The target is a tyrosine-type recombinase/integrase from Actinomycetes.

Target sequence: MPSVNSRTIKFVVALVALLRCTGIRIGEGLGLHREDMHFLTRSEIFGCQITGPHVHVRRRLNPNGALAKSAYSRWIPVTEQVVGLYADYQYERGQVSAAEMTDMVFVNLFRAPLGRPMTYHNAKDMFDRLARRAGFPARPHMLRHSAATSWIRSGVPEDVAQHLLGHVSRSSMQPYLHPTEGDMREAVESTARRTREARR

Starting minibinder sequence: PLTPEEFVDKIDKSYKKTKDYDLLYDLTVDIIGETKDEKIQLFYLLILLAVSELQDKPDTTDEDFDKFIKKIRKIAKELAQ

The two are predicted to dock like this:
């Protein structure tokens, strides 16, 4: 299969950008439901009071077998870049009528039967094919490590980074390991600001 | 919009100036969002993944980056054909 269609590209771009921005595990990403993606300006419609674009990572049993490995549910801010790439993917997803039968964000847009939730194994096979085509390694876990590295280099406090990653710290009962909404927003936005300023 | 070769030159210069893989990632995400051609989008997606890999490895050197740039510059020239 030498060619890759537009739907596949939009799927991979959205997934990669999301994983890199939020540091979530690929299993967490593949387990997302459309209702978890609070990218609209009025998240209050969904009973959510968190401002700005963000995603909820919830512990669920999913039909694709994706399971969150984190100890707890959490939310993670996203950048406007991610919102835009997600919108491009959602447009392509919406062209596949079978996808209306599931609330899962990431669905198979490559092979019949289309529109079914993307499994971890199929996603891994897709990354492996892209890696072979590119001649570069393509491991989904590297995106999570890159997110963490970026936060640490930007001076994000360790407790904020650990929370975003869904880690249980050395002591999960430490009284100072509960970052605010503002801490989490600043961590994500300050990294983006630093790179934008360096581009100038 | 930038051509693939122009973009490769941009990230080469940006790395040489800043040594900042986060910047390279951000630039690549931006150009993916501006690109309509599927082959070119795929090329930039592959750059995005490679930049993340280079950032992830603890022993990445400037020589590793130069090898990467040489490789993607060749691909960019092939895309112009």
């Amino acid at each position: 299969m030498p060619s890759v269609n537009s739907r596949t590209i939009k799927f991979v771009v959205a997934l990669v950008a999301l994983l890199r921005c939020t540091g979530i595990r690929i299993g967490e990403g593949l387990g997302l439901h459309r209702e978890d993606m609070h990218f609209l300006t009025r998240s209050e419609i969904f009973g959510c009071q968190i401002t700005g674009p963000h995603v909820h990572v919830r512990r669920r049993l999913n039909p694709n077998g994706a399971l969150a490995k984190s100890a707890y549910s959490r939310w993670i801010p996203v950048t406007e870049q991610v919102v835009g790439l997600y919108a491009d993917y959602q447009y392509e997803r919406g062209q596949v009528s079978a996808a209306e039968m599931t609330d899962m964000v990431f669905v198979n847009l490559f092979r019949a039967p289309l529109g079914r939730p993307m499994t971890y194994h199929n996603a891994k096979d897709m990354f492996d094919r892209l890696a072979r085509r590119a001649g570069f390694p393509a491991r989904p876990h590297m995106l999570r490590h890159s997110a963490a590295t970026s936060w640490i280099r930007s001076g994000v406090p360790e407790d904020v980074a650990q929370h975003l990653l869904g880690h249980v710290s050395r002591s999960s009962m430490q009284p100072y390991l509960h970052p605010t909404e503002g801490d989490m927003r600043e961590a994500v936005e300050s990294t983006a600001r630093r790179t934008r300023e360096a581009r100038r | 919009p930038l051509t693939p070769e122009e973009f490769v030159d941009k990230i080469d210069k940006s790395y040489k100036k800043t040594k900042d893989y986060d910047l390279l990632y951000d630039l690549t995400v931006d150009i993916i969002g501006e690109t309509k051609d599927e082959k070119i989008q795929l090329f930039y997606l592959l750059i995005l993944l490679a930049v993340s890999e280079l950032q992830d490895k603890p022993d990445t050197t400037d020589e590793d980056f130069d090898k990467f740039i040489k490789k993607i510059r060749k691909i960019a020239k092939e895309l112009a054909q």

Every structure and binding outcome here is a computational prediction, not an assay result.

True or false: compared with the starting design, the binder edit S52I changes binding very little?

Prediction: False; binding improves greatly. On binder helix 3, S52 makes a backbone hydrogen bond to target S146. Isoleucine instead nestles against target M142 and L143, which probably suit a larger, nonpolar neighbor. This variant becomes the current lead.

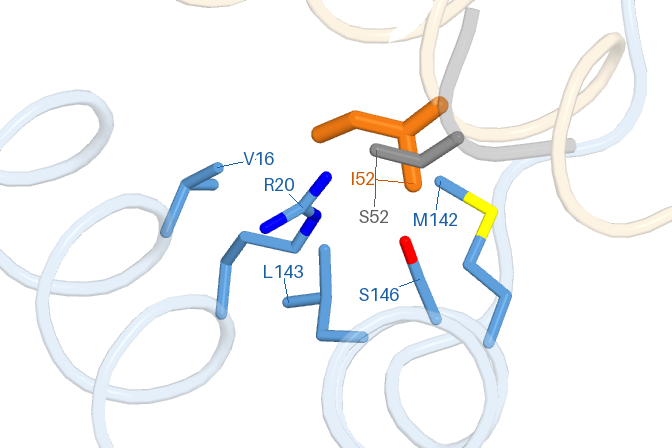
S52I with target M142, L143 and S146, showing the old side chain in gray, the new one in orange and target residues in blue. Dashes in these pictures mark polar contacts in a single prediction; some don't hold up in repeat predictions, and the text doesn't count them.

Would adding L46H make the current lead bind any differently?

Prediction: Yes, more weakly. L46, also on helix 3, lies against target L130, R133 and A134. Histidine keeps the last two, but both it and binder L49 lose touch with target L130. A polar ring may fit this largely greasy patch poorly, and L46 stays.

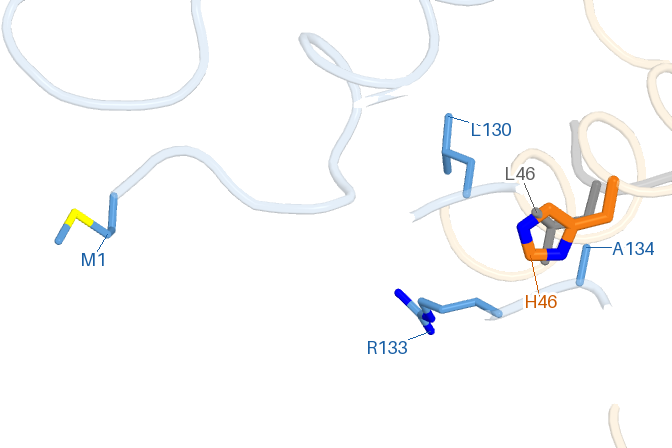
L46H beside target L130, R133 and A134.

Is there any binding benefit from G33R?

Prediction: Yes, a large one. G33, on binder helix 2, has no side chain and no lasting contact with the target. Arginine stretches along target G84 and L85 and forms a salt bridge with D88, apparently extending the interface. G33R joins the current lead.

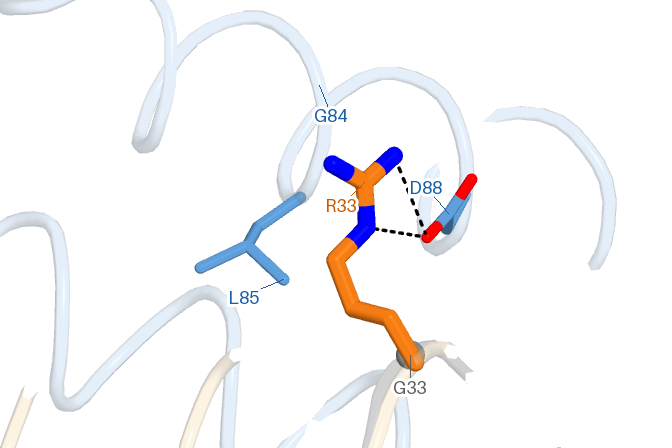
G33R with target G84, L85 and D88.

Is binding enhanced by the variant combining Q41H and I52D?

Prediction: No, it is sharply diminished. On helix 3, H41 still touches target I9 but loses glutamine's hydrogen bond to target S6. D52 gains a salt bridge to target R20 and a hydrogen bond to S146, while giving up M142. Placing a charge beside nonpolar residues could be costly, though either edit may be responsible. Neither is kept.

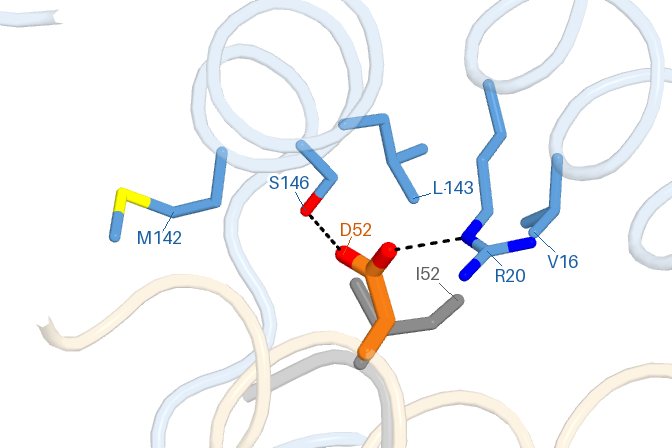
I52D among target R20, M142, L143 and S146.

Compared with the current lead, does the variant with Y25I and L45F bind better?

Prediction: No, binding declines steeply. In the current lead, Y25 on helix 2 rests against target R20, and L45 on helix 3 meets target I9, V12 and L130. The variant cannot be placed reliably on the target, so there are no new contacts to interpret. Losing one aromatic ring or crowding in another could each be the cause, and both edits are dropped.

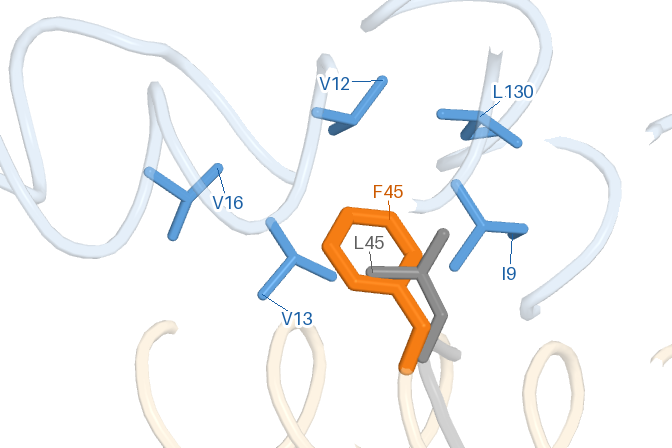
L45F with target I9, V12 and L130.

Is the variant with L49W and I72F an improvement on the current lead?

Prediction: Yes, an improvement. On helix 3, L49 touches only target L130, whereas tryptophan spreads across target V16, F127, L130, A131, A134, M142 and L143. On helix 4, I72 has no consistent target contact, and F72 just grazes target A134. Filling a hydrophobic pocket is a plausible explanation, but this variant cannot separate the edits. Both enter the current lead.

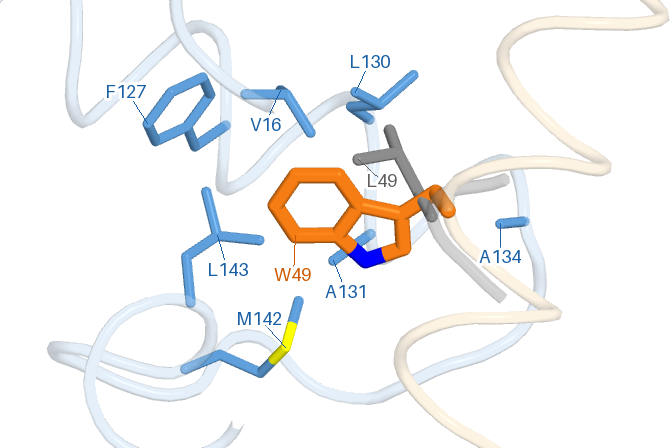
L49W among target V16, F127, L130, M142 and L143.

True or false: E53Y makes very little difference to the current lead's binding?

Prediction: True. E53, on helix 3, contacts target F136 and M142 and forms a salt bridge with R139. Tyrosine trades that bridge for contact with the target's loop residues P137 and A138. The gain and loss may simply cancel, and E53 stays.

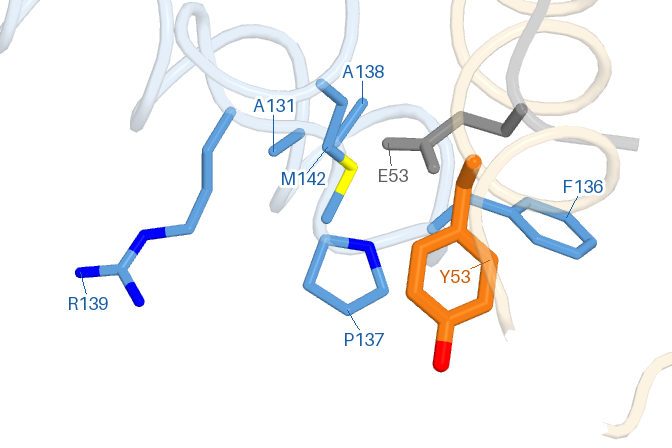
E53Y beside target F136, P137, A138 and R139.

Would I52M leave the binder holding the target any differently?

Prediction: No, essentially no differently from the current lead. Methionine preserves isoleucine's contacts with target R20, M142 and L143 and also reaches V16. The site seems to accept either a branched or a flexible hydrophobic side chain. I52 is retained.

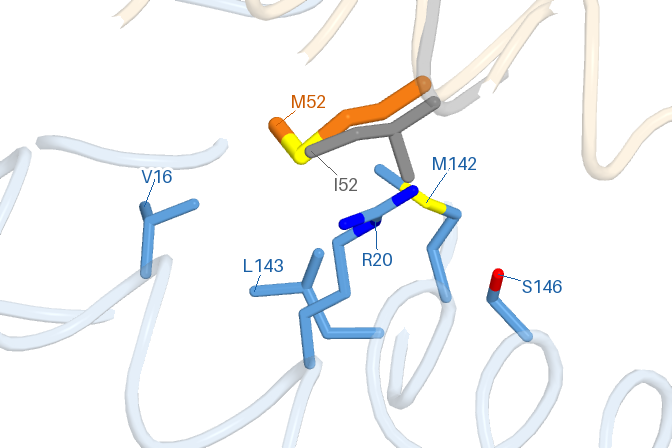
I52M with target V16, R20, M142 and L143.

Does D56S bring any binding benefit?

Prediction: No benefit, no harm. D56, on helix 3, makes a salt bridge to target R139 and hydrogen bonds to target H145 and the backbone of S146. Serine stays against the latter two and hydrogen-bonds to R139, suggesting that a small polar group can stand in for the charge. The current lead is unchanged.

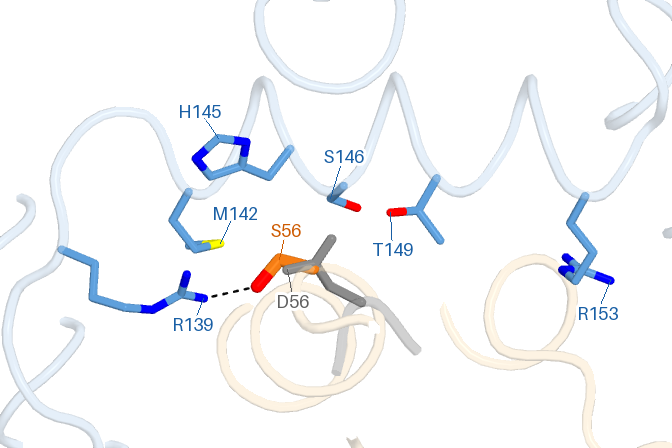
D56S near target R139, H145 and S146.

Does the L46N variant enhance binding?

Prediction: No, it diminishes it. Like histidine earlier, asparagine keeps target R133 and A134 but loses L130. Two different polar replacements faring worse suggests that this position benefits from leucine's nonpolar bulk. The edit is set aside.

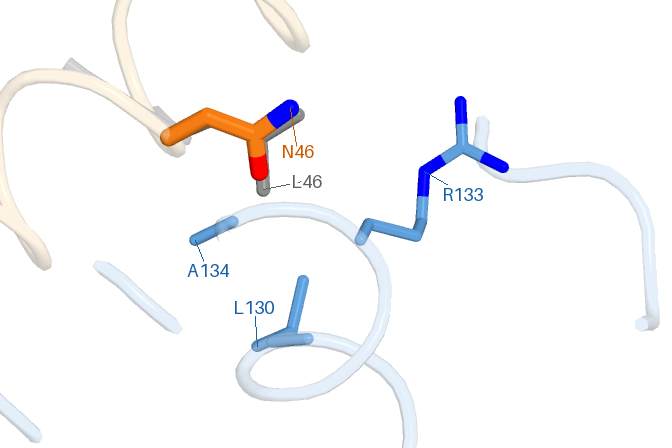
L46N beside target L130, R133 and A134.

Next to the current lead, does the variant with W49L and E53Y show improved binding?

Prediction: No, binding is on a par. Returning to leucine shrinks tryptophan's broad footprint to target F127 and L130, while Y53 again swaps the bridge to target R139 for loop contacts. The contacts do not readily explain why so little changes, which cautions against crediting W49 alone for the earlier gain. The current lead keeps W49 and E53.

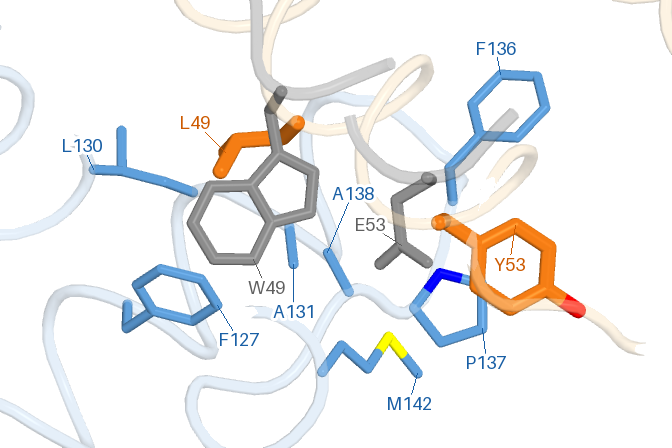
W49L and E53Y with target F127, L130, F136 and M142.

Against this target, do L46V and I52H together improve on the current lead?

Prediction: No, they are a big step backward. The shorter V46 reaches only target A134, losing L130 and R133. H52 hydrogen-bonds to target R20 but, like aspartate before it, loses M142. Poorer hydrophobic packing at either site could account for the drop. Neither edit carries forward.

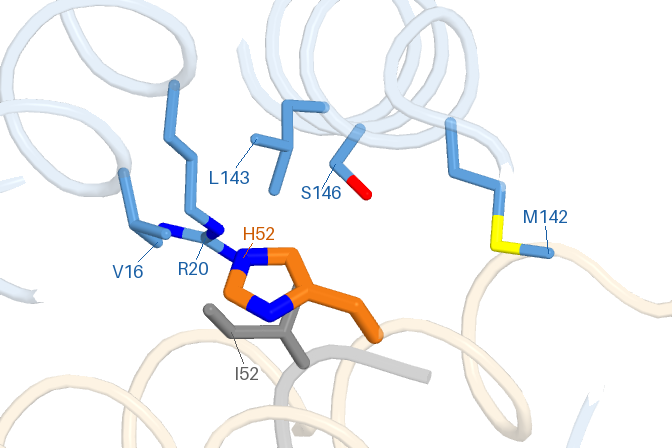
I52H among target R20, M142 and L143.

True or false: Y25E leaves binding much as it is in the current lead?

Prediction: False; binding deteriorates badly. Glutamate replaces tyrosine's packing against target R20 with a salt bridge, and binder I52 loses its own contact with that arginine. The ring may hold R20 in place in a way that an opposite charge cannot. Y25 stays.

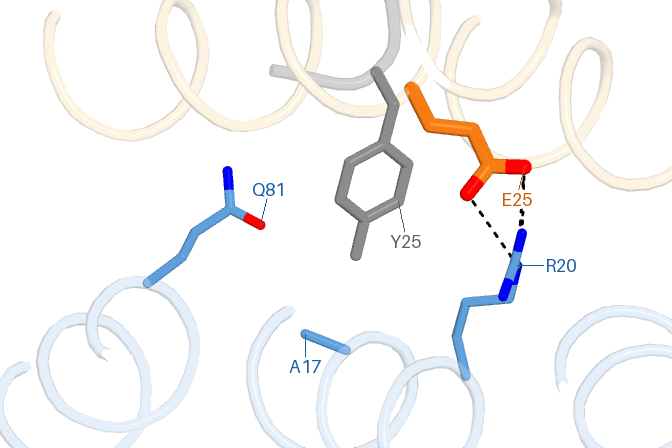
Y25E with target A17, R20 and Q81.

Would a D56L variant bind any differently from the current lead?

Prediction: Yes, far more weakly. Leucine sits against target M142, H145 and S146, but aspartate's hydrogen bonds and its bridge to target R139 are gone. Since serine is tolerated, the likely problem is lost hydrogen bonding or added bulk rather than lost charge. The edit is dropped.

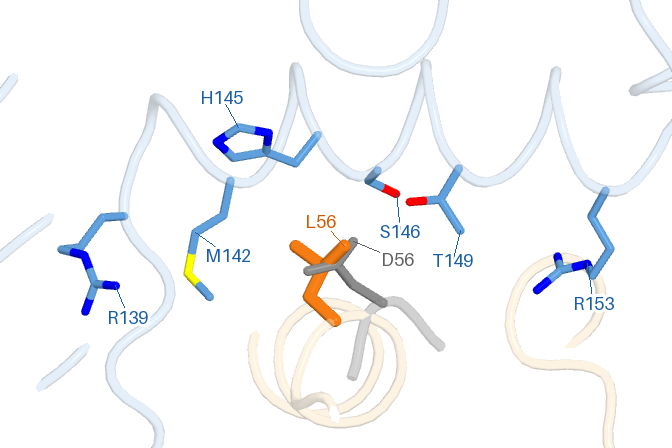
D56L near target R139, M142, H145 and S146.

Any binding benefit from pairing L42I with D56S?

Prediction: Neither benefit nor harm. On helix 3, I42 keeps leucine's contact with target V4 but not I9, and S56 again replaces the salt bridge to target R139 with a hydrogen bond. Both appear to be mild substitutions, and the current lead stands.

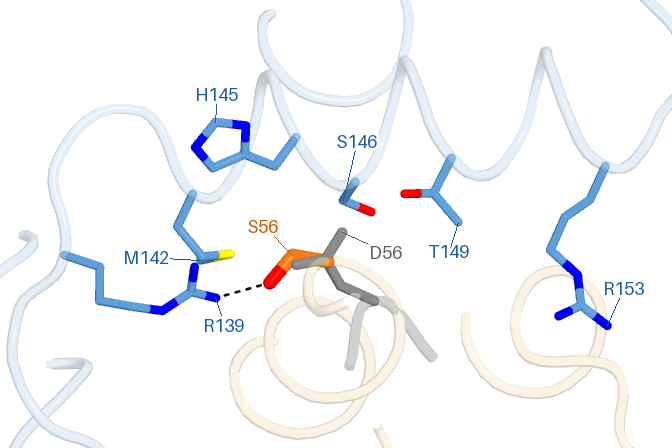
D56S, in the variant that also carries L42I, with target R139, H145 and S146.

The best design overall carries S52I, G33R, L49W and I72F. It is predicted to bind far better than the starting design, and its interface is modelled with confidence.

Final sequence: PLTPEEFVDKIDKSYKKTKDYDLLYDLTVDIIRETKDEKIQLFYLLILWAVIELQDKPDTTDEDFDKFIKKFRKIAKELAQ

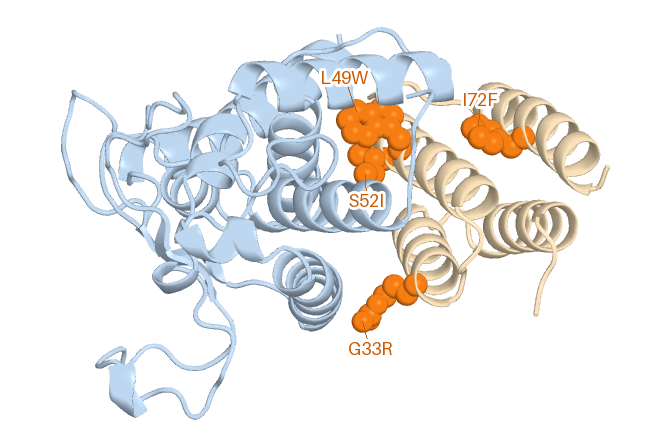
The final complex, with the target in pale blue, the binder in pale orange and side chains that differ from the start as orange spheres.

For this target, the predictions favor a hydrophobic stripe along binder helix 3. That means isoleucine or methionine at 52, facing target M142 and L143, and leucine at 46, near target L130 and A134. Binder L45 and W49 continue the stripe, although tryptophan's benefit appears only alongside I72F, and leucine at 49 does as well when paired with Y53.

Around that stripe, the predictions favor a binder with arginine at 33 to reach target D88, tyrosine at 25 against target R20, and a small hydrogen-bonding residue at 56 near target R139. Binder positions 42 and 53 tolerate the alternatives tried. The choices to avoid are polar residues at 46 and probably 52, leucine at 56, and giving up the ring at 25, even in exchange for a salt bridge.